Interviewer: An arginine on a helix, beside a loop of proline, alanine and valine, marks this site on an acetyltransferase from Mycosphaerellales.

The target sequence is: MTHSFTPGRILILVGNLVYSIGAFIADYNETHVKNPRWPPHAKFHNGQTMTLGVLLASTSLFFLFRPAVSVARQKENMLYAAVVGSFYCAAGLSAILYPGTAWQDPEFAGGGEQRYIFGGVCGMMLVGYGLEHRKLAKAKDA

The starting binder, a nanobody, is: DVQLVESGGGLVQPGGSLRLSCAASESDFSFYSMAWYRQGPGEQRELVAVIGPLGMADYADSVKGRFTISRDNAKNMVYLLMSNLRPEDTAVYYCNRYDYQPWGQGTQVTVSS

Folding the sequences together gives this model.
Amino acid sequence: MTHSFTPGRILILVGNLVYSIGAFIADYNETHVKNPRWPPHAKFHNGQTMTLGVLLASTSLFFLFRPAVSVARQKENMLYAAVVGSFYCAAGLSAILYPGTAWQDPEFAGGGEQRYIFGGVCGMMLVGYGLEHRKLAKAKDA
Amino acid sequence: DVQLVESGGGLVQPGGSLRLSCAASESDFSFYSMAWYRQGPGEQRELVAVIGPLGMADYADSVKGRFTISRDNAKNMVYLLMSNLRPEDTAVYYCNRYDYQPWGQGTQVTVSS
């Protein structure tokens, strides 16, 4: 075929874009980093988190598009892409375990949508890796 | 439609060097990973080197340290610099997009012992 974009690779790519771009959409506004009620240092850590999302997505996409001659090295690249691409959202799911945290501030409606987005992205990484791993398991080294 | 023209093959003594060239006609060349394959007499075609659009490369273990793949996106060219050639490197060498089906004519490399 003419291109190397497979369903598994597409899931990993889209998942990386969802959390990295989505972090700025969700947080670079009056509900988060621009919230006048937030202490300056809380805003600092929110900025750190948004930038960390970009760094993680960049690293994941580096492995996703890294060429490899052998099937074994292709599997390694996909594993690293999926694992690194899961870190942002896995860390987000863990954040609720720290005392005094909540999915959102009490004055905003909805609450808890982040856990479904974070879980969904982690799921996309797992499924994307599994699909690509099965495809590569059928292939022999050229 | 992709057209790939390989050149630069020839007869060389063991330990010698050759530089293969691949001219691609496709205008979106710079977005694809490009690869060199080879096929020895009676053998299956094997992938020997691959280079991504940003210049990251990987090599088969049998050629690592001896072959260097490179690309010039402005000229739609891919190269394979082969050094310290061995008789087992004798093959027809093909350039192609990674996982692309149509093949060019290839260029013959013969390393006489």

How do they meet?

Designer: Numbering each chain sequentially, binder Asp58 and Asp61 form salt bridges with that arginine, target Arg73. Binder Val50 covers target Pro67, Ala68 and Val69. However plausible, all these structures and binding effects are computed, not measured.

Interviewer: The first mutant has binder replacements Tyr32→Asn in CDR1 and Tyr59→Leu in CDR2. Tyr32 grazes target Thr2 and His3, and Tyr59's backbone hydrogen-bonds to target Arg73. Is my colleague right to expect poorer binding?

Designer: Yes, predicted binding falls below that of the starting design, our baseline. No reliable pose emerges, and neither replacement can be blamed alone.

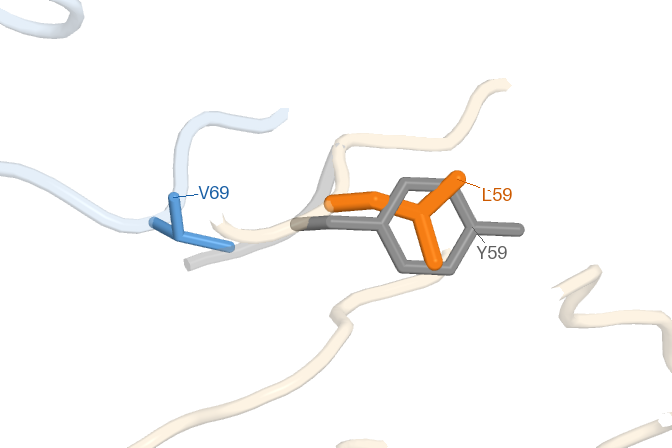
Tyr59→Leu near target Val69, with the old side chain gray, the new one orange and target residues blue. Here and below, any dashes link polar atoms that lie close in one sampled model; a bond that most other predictions lack is treated as absent in the text.

Interviewer: Asp58, in CDR2, packs against target Ala68, Val69 and Arg73 and hydrogen-bonds to Val69's backbone, besides its salt bridge. Is Asp58→Ile a downgrade?

Designer: Yes, a large predicted downgrade, with no dependable pose. Isoleucine's side chain can make neither polar interaction, which probably explains it.

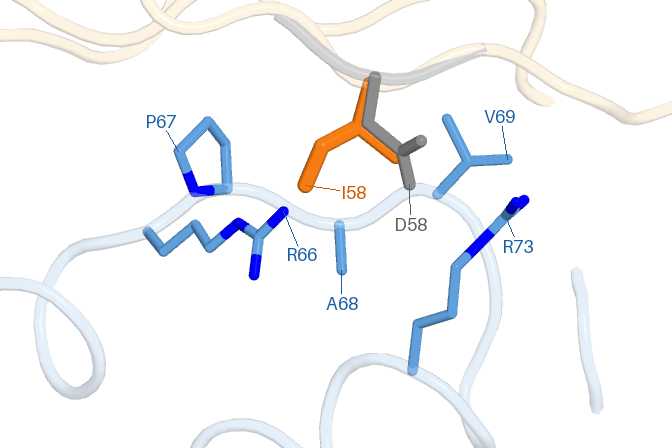
Asp58→Ile, laid onto the earlier pose, with target Arg66 to Val69 and Arg73.

Interviewer: Is binding lost with Asp58→Pro, at those same contacts?

Designer: Yes, modelled binding declines steeply, and placement is uncertain. The missing carboxylate is again the likely cause, and proline may also strain the backbone.

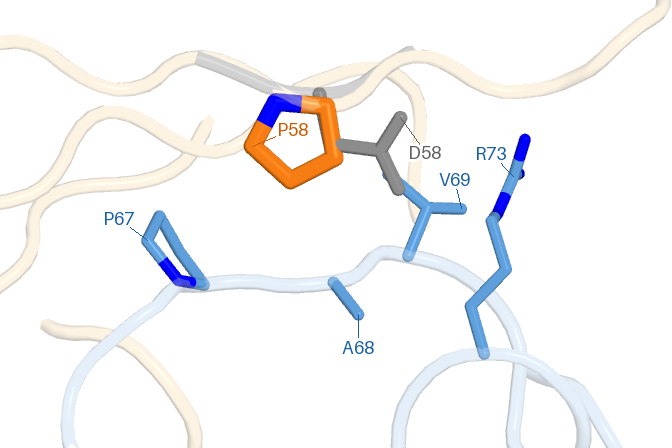
Asp58→Pro, laid onto the earlier pose, with target Pro67 to Val69 and Arg73.

Interviewer: Would Tyr32→Ala alone, removing the ring that brushes target Thr2 and His3, bind better or worse?

Designer: Far worse in the prediction, without a settled pose. Such faint contacts don't explain that; perhaps the ring supports the binder's own loops.

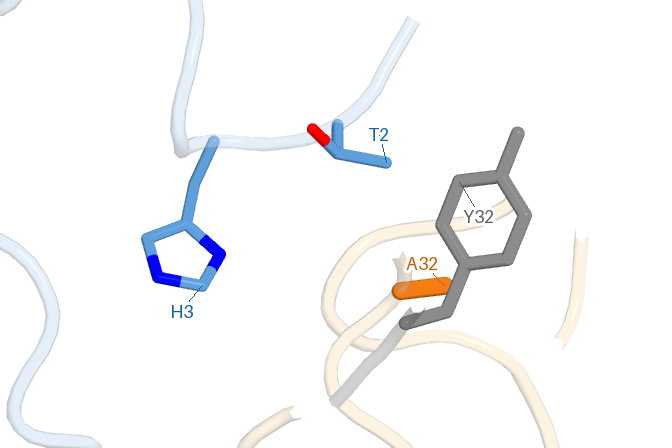
Tyr32→Ala beside target Thr2 and His3.

Interviewer: Ser33, in CDR1, has no steady target contact. Does Ser33→Gly weaken binding, as my colleague thinks?

Designer: No, predicted binding is comparable, so the baseline stays. Glycine skims target Ser4, and binder Tyr59 loses its backbone bond to target Arg73, apparently at little cost.

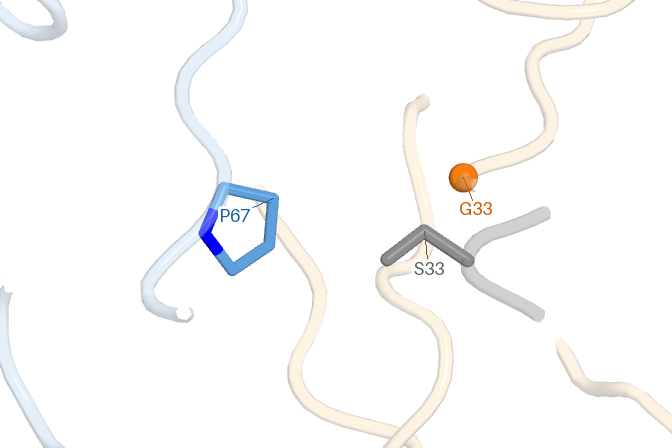
Ser33→Gly near target Pro67.

Interviewer: Leu54, in CDR2, also lacks a steady partner. Should Leu54→Phe count as a downgrade?

Designer: No, the predictions make it a lateral move, and leucine stays. The ring rests against target Phe65, a hydrophobic contact that seems to add little.

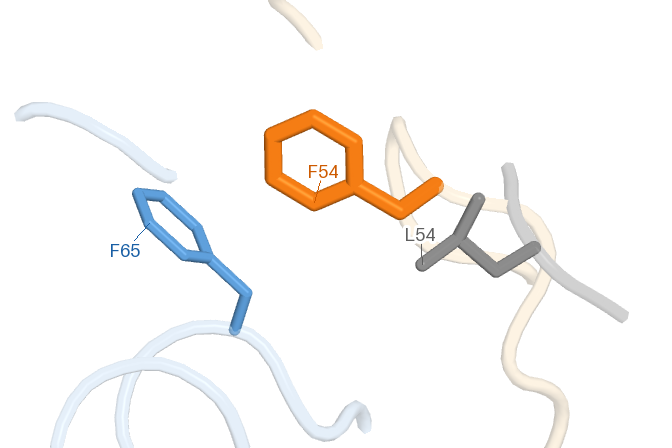
Leu54→Phe beside target Phe65.

Interviewer: Is binding lost with Asp58→Arg, where aspartate holds target Val69's backbone and Arg73?

Designer: Yes, computed binding drops sharply, with no trustworthy pose. Like isoleucine and proline, arginine removes the acid, and it probably repels target Arg73 too.

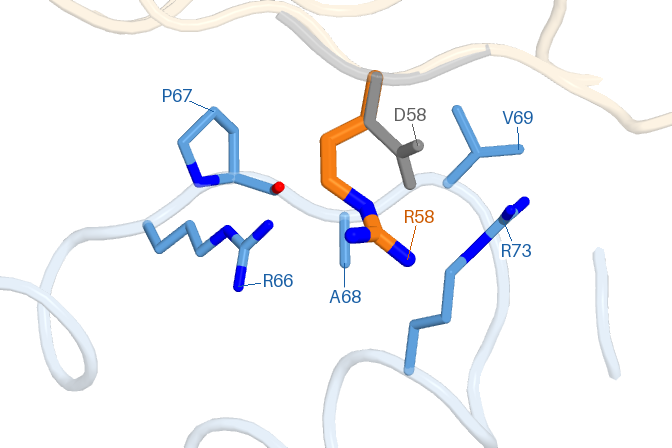
Asp58→Arg, laid onto the earlier pose, with target Arg66 to Val69 and Arg73.

Interviewer: Back at the serine without a target partner, would Ser33→Val bind better or worse?

Designer: Better, as modelled, making this the baseline. Valine lightly touches target Ser4 and Pro67. Binder Phe31 gains a backbone hydrogen bond to target Ser4 and packs against target Phe5, while binder Leu54 meets target Phe65. Hydrogen bonds from binder Tyr59 to target Arg73 and binder Tyr98 to target Ala68 disappear. A small branched side chain may settle CDR1 against the target's N-terminal stretch.

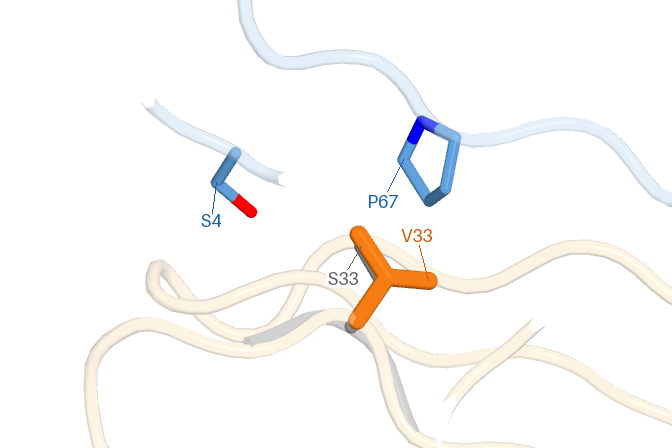
Ser33→Val with target Ser4 and Pro67, the old binder laid onto the new pose.

Interviewer: Tyr98, in CDR3, now packs against and hydrogen-bonds to target Gln74, and its backbone bonds to target His3. My colleague expects poorer binding from Tyr98→Pro. Do you?

Designer: No, it is predicted to bind more strongly, and proline joins the baseline. It only grazes target Met1 and His3. Binder Tyr59 regains its bond to target Arg73, while binder Phe31's hydrogen bond and Leu54's packing go. These contacts don't explain the gain, though proline might usefully stiffen CDR3.

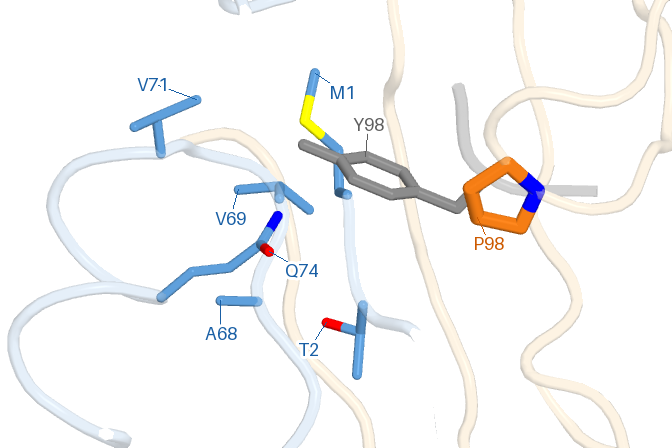
Tyr98→Pro with target Met1, Thr2, Ala68, Val69, Val71 and Gln74.

Interviewer: In CDR2, Val50 covers target Pro67 to Val69, and Ala57 just reaches Pro67. Is Val50→Glu with Ala57→Leu a downgrade?

Designer: Yes, a severe one by prediction, leaving no clear pose. Burying a charge against that nonpolar loop is probably costly, but leucine's bulk could contribute.

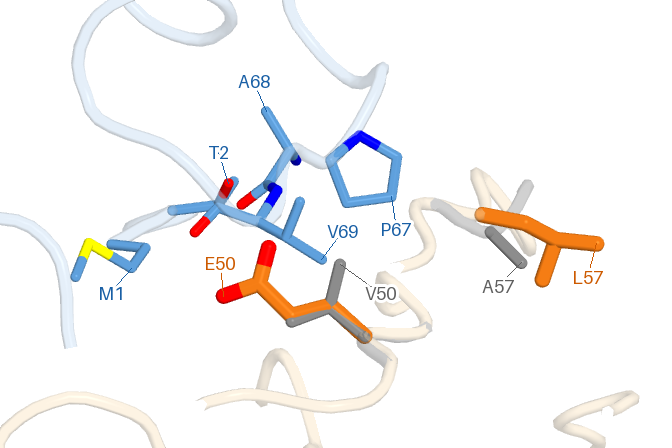
Val50→Glu and Ala57→Leu, laid onto the earlier pose, with target Met1, Thr2 and Pro67 to Val69.

Interviewer: Also in CDR2, Gly52 brushes target Pro67, and Tyr59 has its backbone bond to target Arg73. Is binding lost with Gly52→Asn plus Tyr59→His?

Designer: No, predicted binding improves, and both enter the baseline. Asn52 hydrogen-bonds to target Phe65's backbone and packs against Pro67, while His59 keeps the backbone bond. Binder Asp58 gains packing against target Arg73, and binder Met56 loses it against target Phe65. Asparagine's new bond is a plausible contributor, but neither replacement is tested alone.

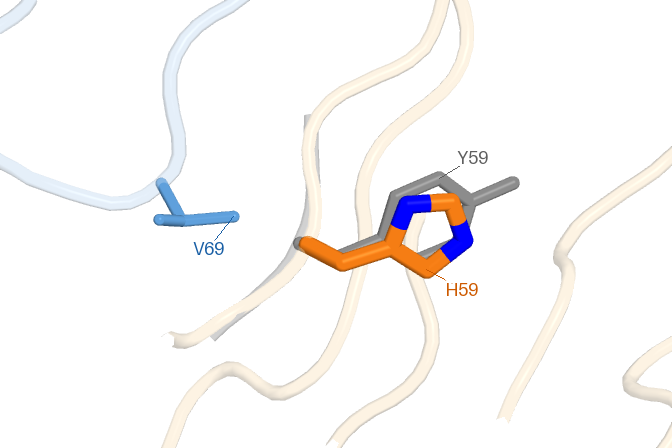
Tyr59→His near target Val69.

Interviewer: Asp99, in CDR3, skims target Met1 and Thr2. Would Asp99→Asn bind better or worse?

Designer: Worse than the baseline, as computed. Asparagine keeps only a light touch on target Met1. Since the shapes are similar, the negative charge may matter, perhaps by attracting the target's amino terminus.

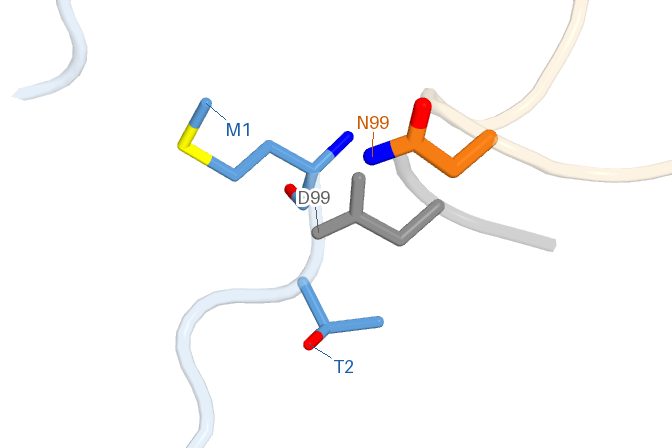
Asp99→Asn beside target Met1 and Thr2.

Interviewer: Ala57→Ile with Asp58→Leu alters a slight contact with target Pro67 and the hold on target Ala68, Val69 and Arg73. Is my colleague right to suspect weaker binding?

Designer: Yes, it is predicted to be far weaker, with no convincing pose. That fits the other losses of Asp58, although isoleucine's share is unknown.

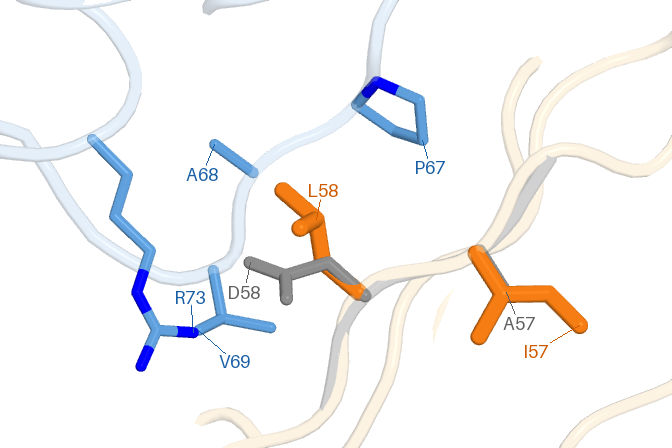
Ala57→Ile and Asp58→Leu, laid onto the earlier pose, with target Pro67 to Val69 and Arg73.

Interviewer: Val50 lies on target Pro67 to Val69, and Asp99 by target Met1 and Thr2. Should we consider Val50→Ala with Asp99→Gln a downgrade?

Designer: Yes, a large one in the modelling, and the pose is unresolved. Alanine probably covers the loop less well, and glutamine removes a charge; either or both could be responsible.

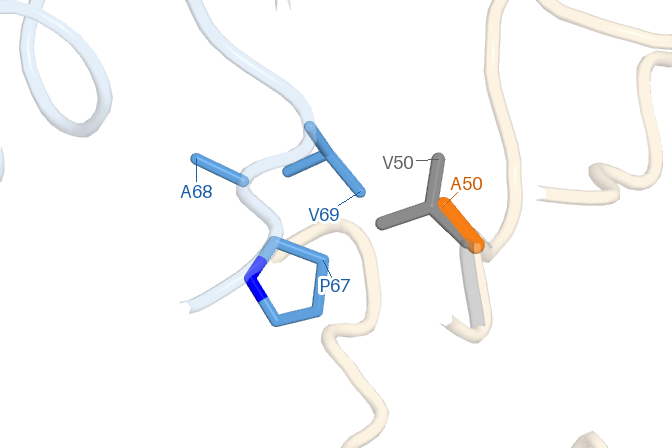
Val50→Ala, laid onto the earlier pose, with target Pro67, Ala68 and Val69.

Interviewer: Is binding lost with Pro98→Val and Asp99→Ile? Both old residues graze target Met1, and the aspartate also Thr2.

Designer: Yes, expected binding declines greatly. Val98 packs against target Met1, but Ile99 finds no lasting contact. Lost rigidity, lost charge or both may outweigh the added packing.

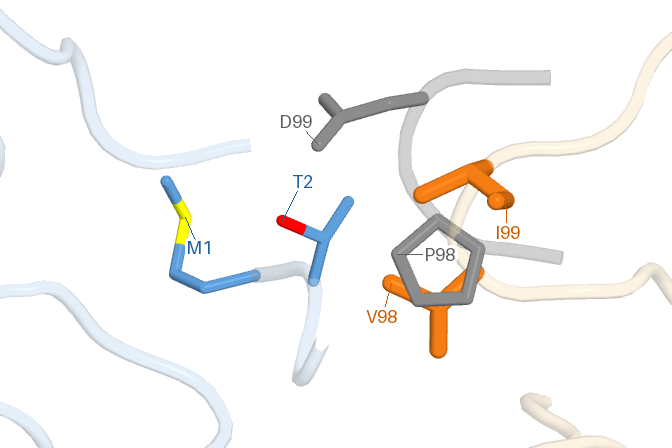
Pro98→Val and Asp99→Ile beside target Met1 and Thr2.

Interviewer: In the baseline, Val33 now packs against target His3. Would the Val33→His mutant bind better or worse?

Designer: Worse, by prediction, so valine stays. Histidine merely brushes target His3, Ser4 and Pro67, suggesting that its larger, more polar ring fits less snugly.

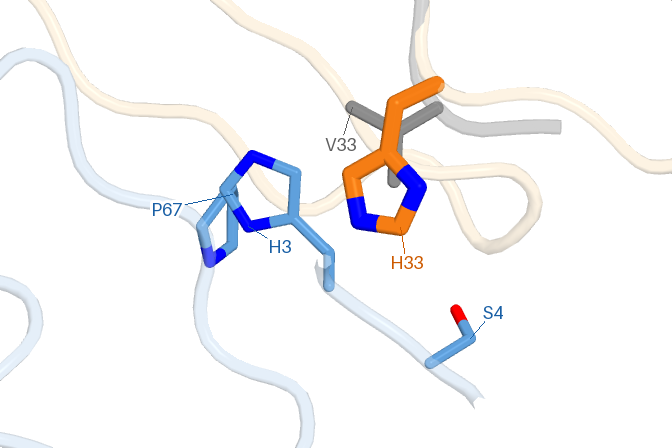
Val33→His with target His3, Ser4 and Pro67.

Interviewer: Which design comes out best?

Designer: The one carrying Ser33→Val, Gly52→Asn, Tyr59→His and Tyr98→Pro. It is predicted to bind far better than the start, with moderate confidence in its interface.

Its sequence is: DVQLVESGGGLVQPGGSLRLSCAASESDFSFYVMAWYRQGPGEQRELVAVINPLGMADHADSVKGRFTISRDNAKNMVYLLMSNLRPEDTAVYYCNRPDYQPWGQGTQVTVSS

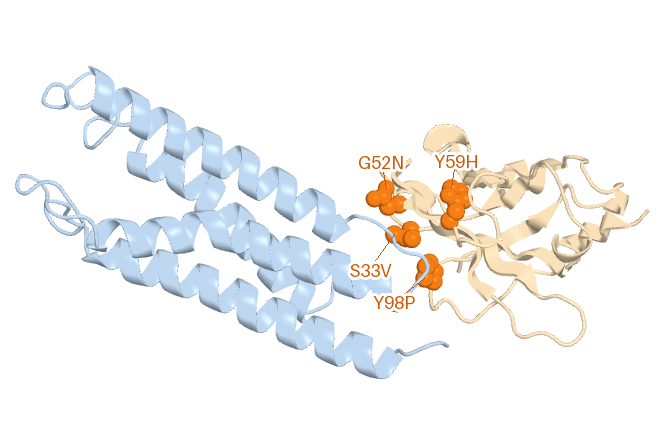
The final complex, with the target pale blue, the binder pale orange and side chains that differ from the start as orange spheres.

Interviewer: What does this target want from a binder?

Designer: The predictions favor acids facing target Arg73: binder Asp61 and especially Asp58, which also bonds to target Val69's backbone. They favor nonpolar cover nearby, with binder Val50 over target Pro67 to Val69, binder Leu47 on Val69, and binder Met56 against target Phe62, Arg66 and Pro67. Binder Leu47, Met56 and Asp61 are never varied, so their roles rest on contacts alone.

Elsewhere on the binder, they favor compact valine at 33, proline at 98, aspartate at 99, and Asn52 together with His59, the amide reaching target Phe65's backbone. They argue against nonpolar or positive replacements at 58, histidine at 33 and, less certainly, a charged or smaller residue at 50. They also favor keeping Tyr32, which, like Asp99, hardly touches the target yet is costly to replace.